# Shaping a minibinder against a fungal core-binding domain

The starting design is a 92-residue minibinder modelled with three helices against its target, a core-binding (CB) domain-containing protein from Agaricomycetes. Every structure and binding outcome here comes from computation, not experiment.

Target: MISSSVRSRQPAREPWSLERLLLGRALALDHALDSSTHASYSSALNSYLAFCQLHHFPLDPTPDTLSLYVVFQSHHIEPRSVDAYLSGICSELEAFYPAARANRRSPLVARTLKGCKR

Starting binder: MDEREELKQEGKLLVHLLRRLARKMESVGGGEEFADRIDAFGRRIERRFRAISESDDEDVIEEYQDLVREMYRHVRIAYFILRALKEERRER

This is the structural model for those sequences.
Amino acid sequence: MISSSVRSRQPAREPWSLERLLLGRALALDHALDSSTHASYSSALNSYLAFCQLHHFPLDPTPDTLSLYVVFQSHHIEPRSVDAYLSGICSELEAFYPAARANRRSPLVARTLKGCKR
Amino acid sequence: MDEREELKQEGKLLVHLLRRLARKMESVGGGEEFADRIDAFGRRIERRFRAISESDDEDVIEEYQDLVREMYRHVRIAYFILRALKEERRER
Repeated sequence: MISSSVRSRQPAREPWSLERLLLGRALALDHALDSSTHASYSSALNSYLAFCQLHHFPLDPTPDTLSLYVVFQSHHIEPRSVDAYLSGICSELEAFYPAARANRRSPLVARTLKGCKR
Repeated sequence: MDEREELKQEGKLLVHLLRRLARKMESVGGGEEFADRIDAFGRRIERRFRAISESDDEDVIEEYQDLVREMYRHVRIAYFILRALKEERRER
């Protein structure tokens, strides 16, 4: 057992739970498995999670939330890329939110995408 | 150990992690439905791993990689939901 110690001006190290360590390793290995040809789903999902956290929105990919995500993300990447990001995001979220695919195709989201592609 | 075996071992670890996350979700208000969906996902993944391992197809490495990537994404979504559920409880 490594006893806790205080380095000069830094706090002592604290132990992590096994779950936190396993989650951290899983996330690190996810990065190692990503290649330039397959990185898009991971980037898309990360951007949606960050968007929801930043704006305090629930993760549920409702037409309202997805359309707002389209507007926000279109200021950061090409609108064509946002379209592809939505497909990946909804594909992954469908396991938790069964309406994700239908919401992705909703008139509000489609019209918002069309407006941003201009 | 070759890449196939490494991916199989990572898949087993990720199924274990998903099950632990599901049990934590069951203990938090509003989490039972998400835990059920994680359990259903885990069962689907185990069937897909078994089908790939019994296949004579030479392209199995890419299939294992795709499964493992999908599992990582599910772990991240589950963790996000669990964190949000815990924060909601803490604000009571």

Helix 1 leans on target L22 and L23, while helix 2 covers target F96 and Y97. Helix 3 runs across the site, with Y72 and R76 beside target D30, R73 paired with target E92, and I77, F80 and I81 against a hydrophobic surface. Each design modifies the best so far, the working design.

## Contacts across the three helices

The binder bearing L13Q, I38K, Y72S and R73P is predicted to engage the target less tightly than the start. No reliable pose emerges. Serine cannot cover target A26, L29 and L33 as Y72 does, and proline removes the salt bridge to target E92 and may distort helix 3.

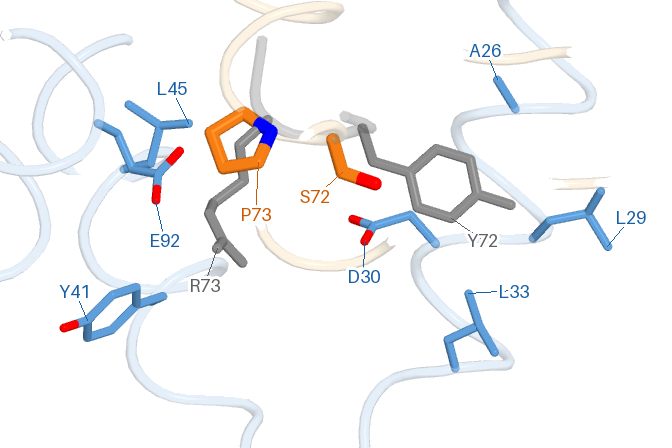
Y72S and R73P overlaid on the earlier pose near target D30, L33 and E92, with old side chains gray, new ones orange and target residues blue. Dashes in these pictures mark polar contacts in a single prediction; only those that persist from model to model count as bonds in the text.

Introducing L13D and I38V raises predicted affinity. Position 13 gives up its contact with target L22, while the smaller V38 still meets target F96. Binder R20 and Y79 find new contacts, though the reason for the gain is unclear. This becomes the working design.

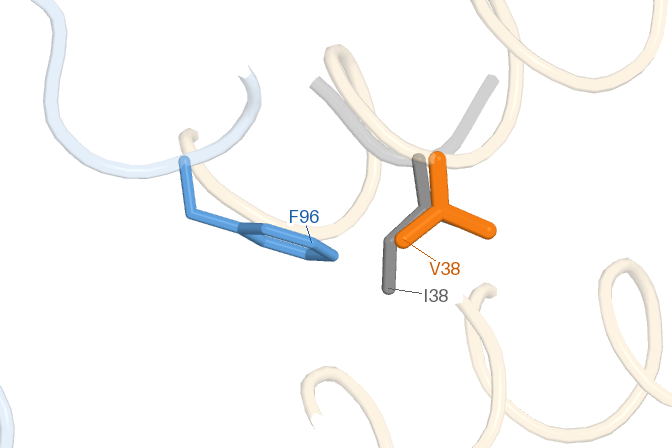
I38V beside target F96.

Compared with the working design, E88V shows essentially no change in predicted affinity. Valine reaches target Q53, where glutamate had no stable partner, but the binder shifts and trades contacts elsewhere. The change is not kept.

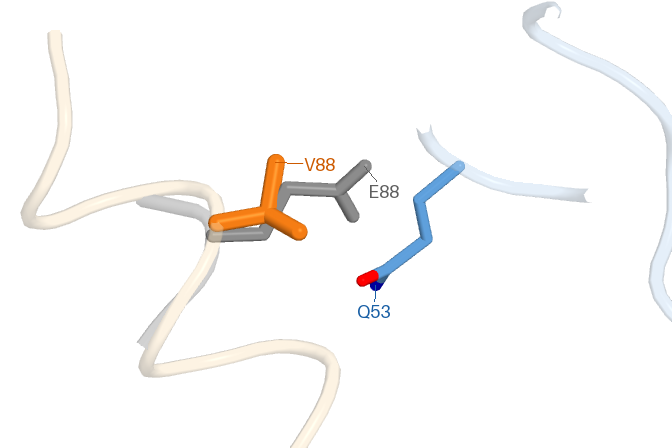
E88V near target Q53, with the old binder overlaid on the new pose.

## Helix 3 and its neighbors

With F34Y, R37L, R76K and I77V, the modelled interaction weakens. Y34 adds a hydrogen bond to target Y97, but L37 cannot make arginine's bond to the backbone of target F96. K76 exchanges a hydrogen bond to target N46 for bonds to D30 and S42, and V77 no longer reaches target L93. No single change can be blamed.

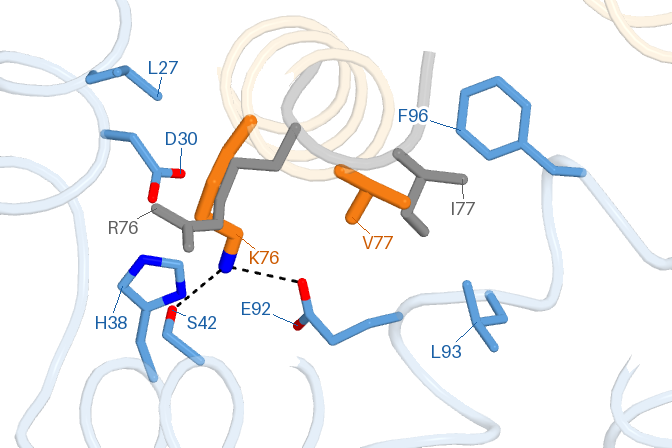
R76K and I77V among target D30, S42, L93 and F96.

Judged against the working design, E10H, Y72E, F80I and R83H give a looser predicted hold. H10 touches target L29 and H83 stays clear. E72 replaces broad aromatic packing with a negative charge beside target D30, a likely repulsion, while I80 keeps only target L49 among the phenylalanine's partners.

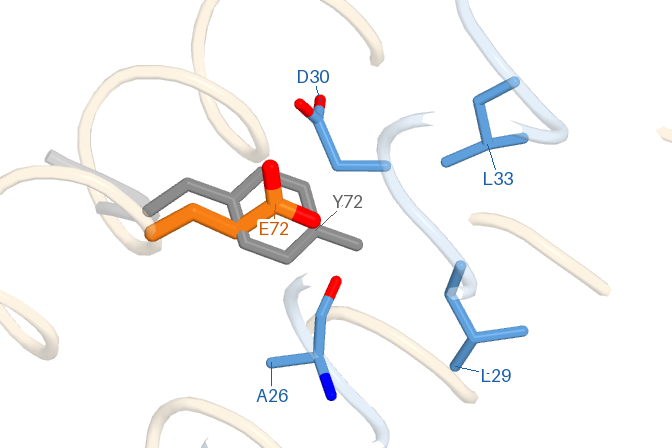
Y72E beside target A26, L29, D30 and L33.

The binder bearing R69N and I81L is expected to engage the target far less tightly. R69 had bonded to the backbone of target L33, and I81 had fitted against target L59, F96 and Y97. Shorter reach or different branching could matter, but the model offers no dependable pose to check.

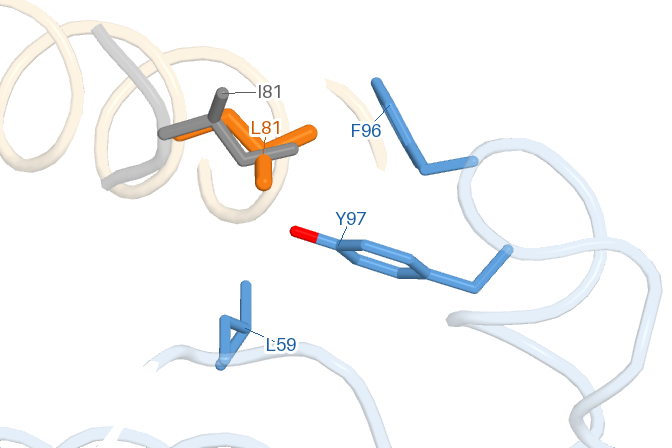
I81L overlaid on the earlier pose near target L59, F96 and Y97.

Introducing L17K, V68Y, Y72N and R76Y sharply lowers predicted affinity and leaves the pose uncertain. The changes disturb hydrophobic contacts with target L22 and L33, and remove both the ring at 72 and the positive charge at 76, next to acidic target D30.

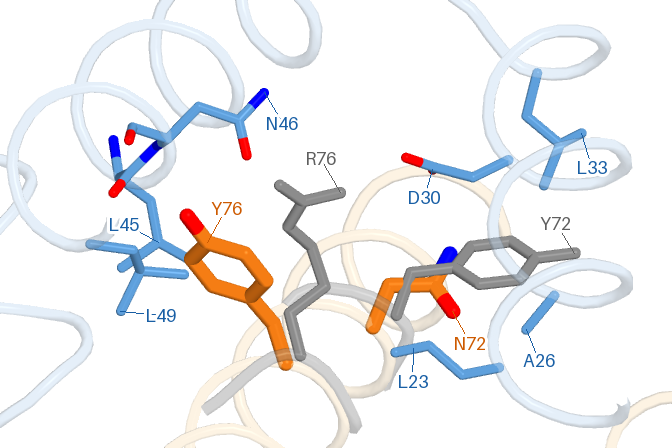
R76Y and Y72N overlaid on the earlier pose near target A26, D30, L33 and N46.

The design carrying R73N, H74L, A78V and R83Y shows a predicted loss of affinity, again with no settled pose. Asparagine cannot reproduce R73's salt bridge to target E92, and the changes at 74 and 78 both alter the packing around target F96.

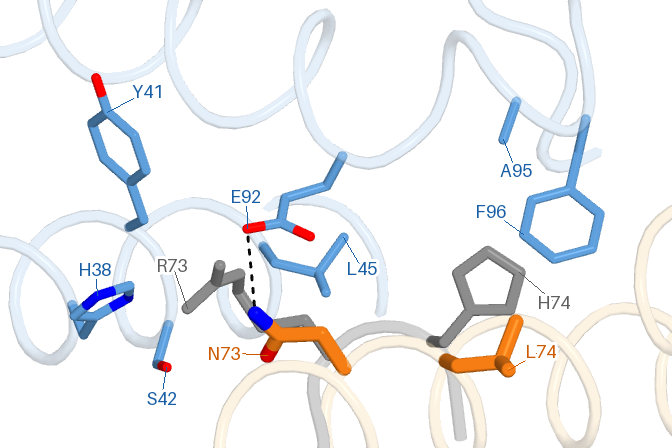
R73N and H74L near target H38, E92 and F96.

With E10A and I81W, the modelled interaction is greatly weakened. E10 only grazed the target, whereas I81 sat against target L59, F96 and Y97. Tryptophan may be too bulky there, though an unreliable pose leaves that a guess.

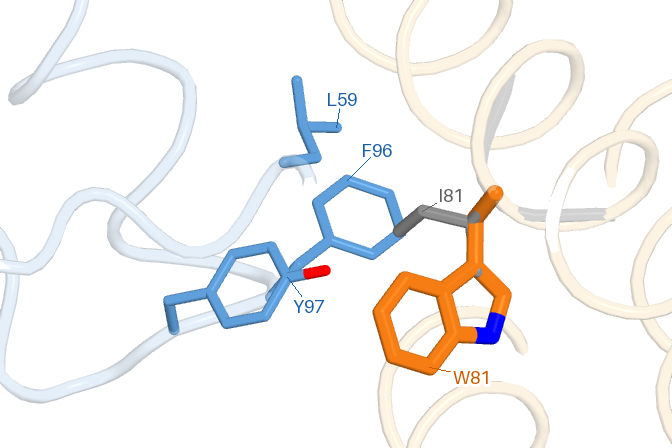
I81W overlaid on the earlier pose near target L59, F96 and Y97.

## Around target E92 and L49

With I77Q and A84F, the predicted hold is firmer. Q77 trades much of isoleucine's hydrophobic packing for hydrogen bonds to target E92, including its backbone. F84 reaches target L49, C52, Q53 and L59, where alanine had no lasting contact. The pose shifts, and either change could contribute. Both enter the working design.

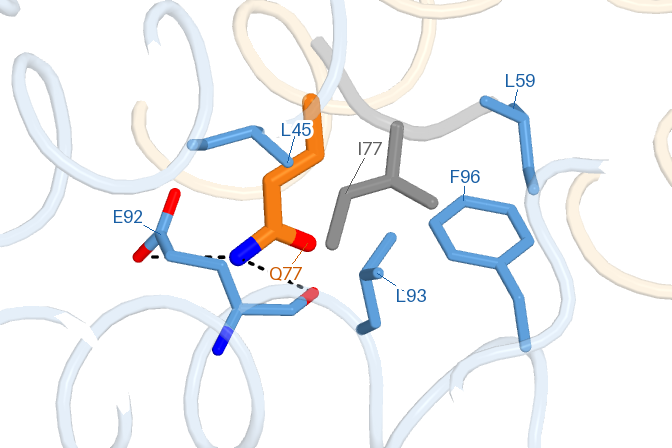
I77Q among target L45, E92, L93 and F96.

The binder bearing R37M and I81V is predicted to engage the target less tightly. Both positions keep their partners, target F96 for 37 and L59 and F96 for 81. The cost may be indirect, since binder R73 loses its bonds to target S91 and E92.

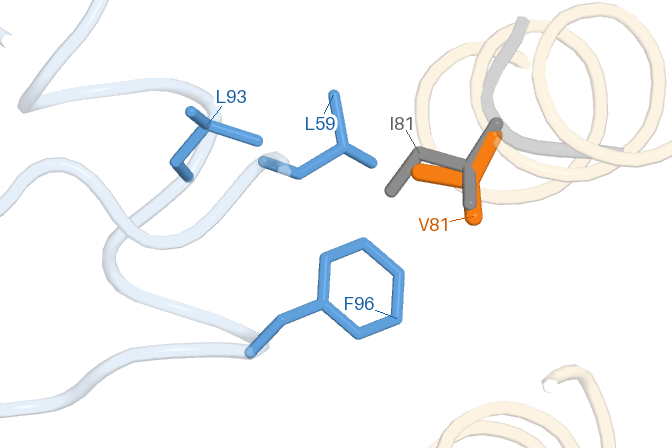
I81V beside target L59, L93 and F96.

Introducing R73L alone lowers predicted affinity. Leucine still rests on target H38, but cannot hydrogen-bond to target S91 or pair with E92. This suggests that the arginine's charged tip matters, consistent with the earlier designs carrying proline and asparagine here.

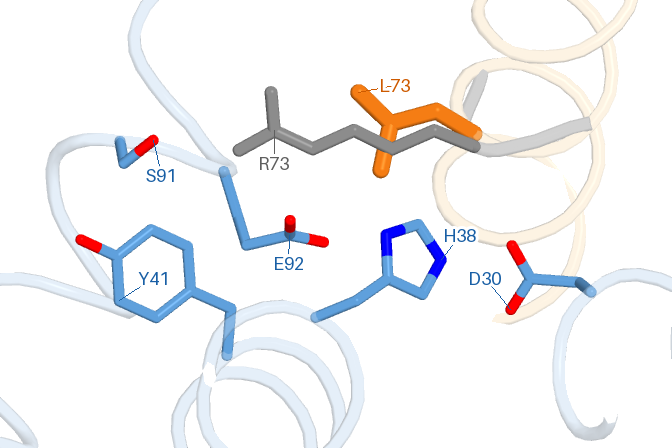
R73L near target H38, S91 and E92.

## Between target D30 and N46

The design carrying L17H, R76E, F84I and E87A shows a large predicted loss of affinity and no trustworthy pose. R76 had formed salt bridges with target D30 and E92, so glutamate probably turns attraction into repulsion. The other changes disturb packing on target L23, L49 and Q53.

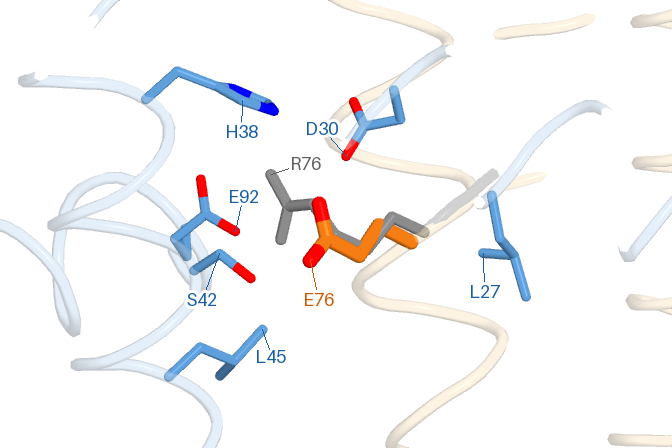
R76E overlaid on the earlier pose near target D30 and E92.

With R76E and F80L, the modelled interaction is again much weaker, and the binder cannot be placed reliably. The repeated charge reversal is the natural suspect, but leucine also replaces a ring that lay on target L45 and N46.

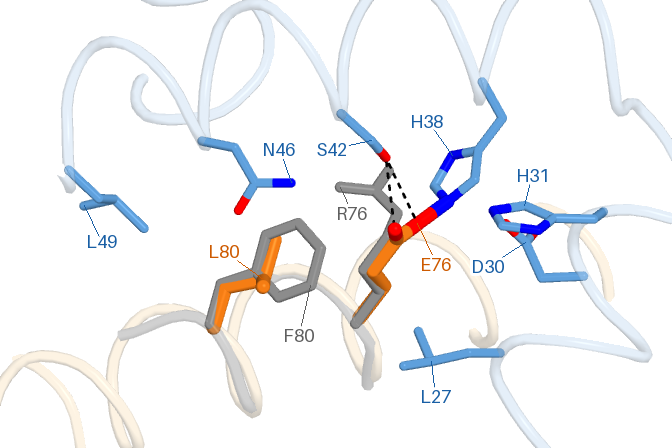
R76E and F80L near target D30, S42, N46 and L49.

Judged against the working design, F80Q gives a far firmer predicted hold. Glutamine keeps contact with target L45 and adds hydrogen bonds to target S42, its backbone and N46. This spot apparently rewards a polar partner, which phenylalanine, isoleucine and leucine cannot supply. Binder E10 also gains a salt bridge to target R25. The working design now carries Q80.

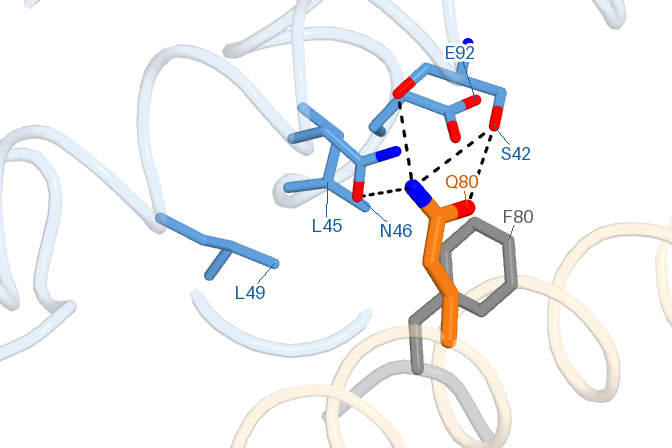
F80Q among target S42, L45 and N46.

## The face toward target F96

The binder bearing L17W, R37H, R76F and A78N is expected to engage the target far less tightly. Its pose is unresolved. The salt bridges from R76 to target D30 and E92 cannot survive, and R37's to target D60 is probably lost too. W17 adds bulk by target L22, while N78 puts a polar group near target F96.

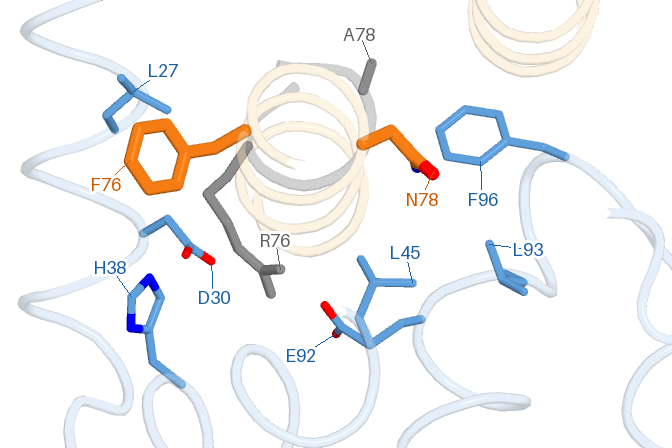
R76F and A78N overlaid on the earlier pose near target D30, E92 and F96.

Introducing Q77H and F84T steeply lowers predicted affinity, with no convincing pose. Threonine is too small to match F84's coverage of target L49, A50 and Q53, and histidine's rigid ring may fit poorly where Q77 met target E92 and F96.

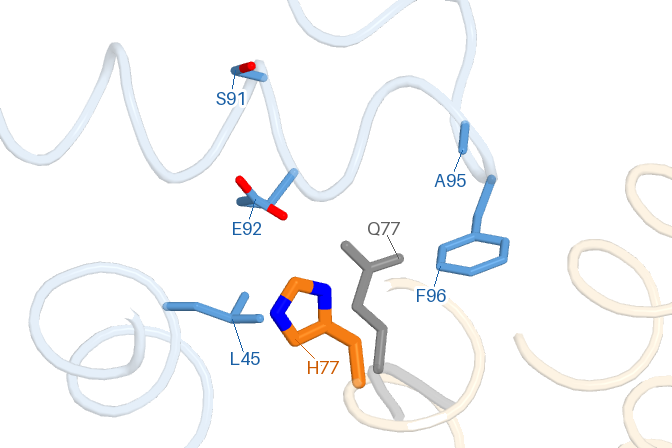
Q77H near target L45, E92 and F96.

Compared with the working design, G31M, H74N, Q77V and I81T bring a predicted gain in affinity. V77 packs on target E92 and F96 without glutamine's hydrogen bonds, so those appear dispensable. T81 keeps target L49, N74 only brushes target A95 and F96, and M31 stays off the interface. These contacts do not explain the gain, and valine at 77 also appeared in a weaker design. All four changes are kept.

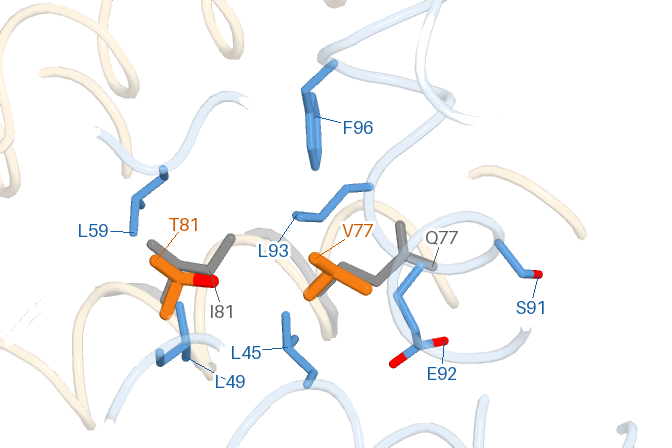
Q77V and I81T among target L49, E92 and F96.

## What the target asks of a binder

That last design is the best overall, with a confidently modelled interface and far stronger predicted binding than the start. It carries L13D, G31M, I38V, H74N, I77V, F80Q, I81T and A84F.

Final binder: MDEREELKQEGKDLVHLLRRLARKMESVGGMEEFADRVDAFGRRIERRFRAISESDDEDVIEEYQDLVREMYRNVRVAYQTLRFLKEERRER

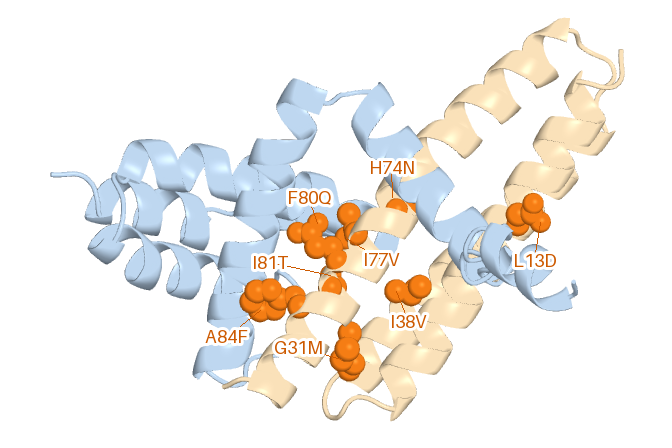
The final complex, with the target pale blue, the binder pale orange and side chains that differ from the start as orange spheres.

The predictions favor a helix 3 that mixes polar and hydrophobic contacts. The clearest evidence, from single changes, supports glutamine at binder position 80, bonding to target S42 and N46, and arginine at 73, near target S91 and E92.

Combined changes also point to arginine at 76 between target D30 and E92, and to aromatic rings at 72, over target A26 and L29, and at 84, over target L49. Compact valine and threonine are accommodated at 77 and 81. Around this core, binder L17 covers target L22 and L23, while F34, V38 and F41 meet target F96.

The predictions argue against acidic side chains facing target D30, losing either arginine at 73 or 76, shrinking the rings at 72 or 84, and placing a bulky ring at 81.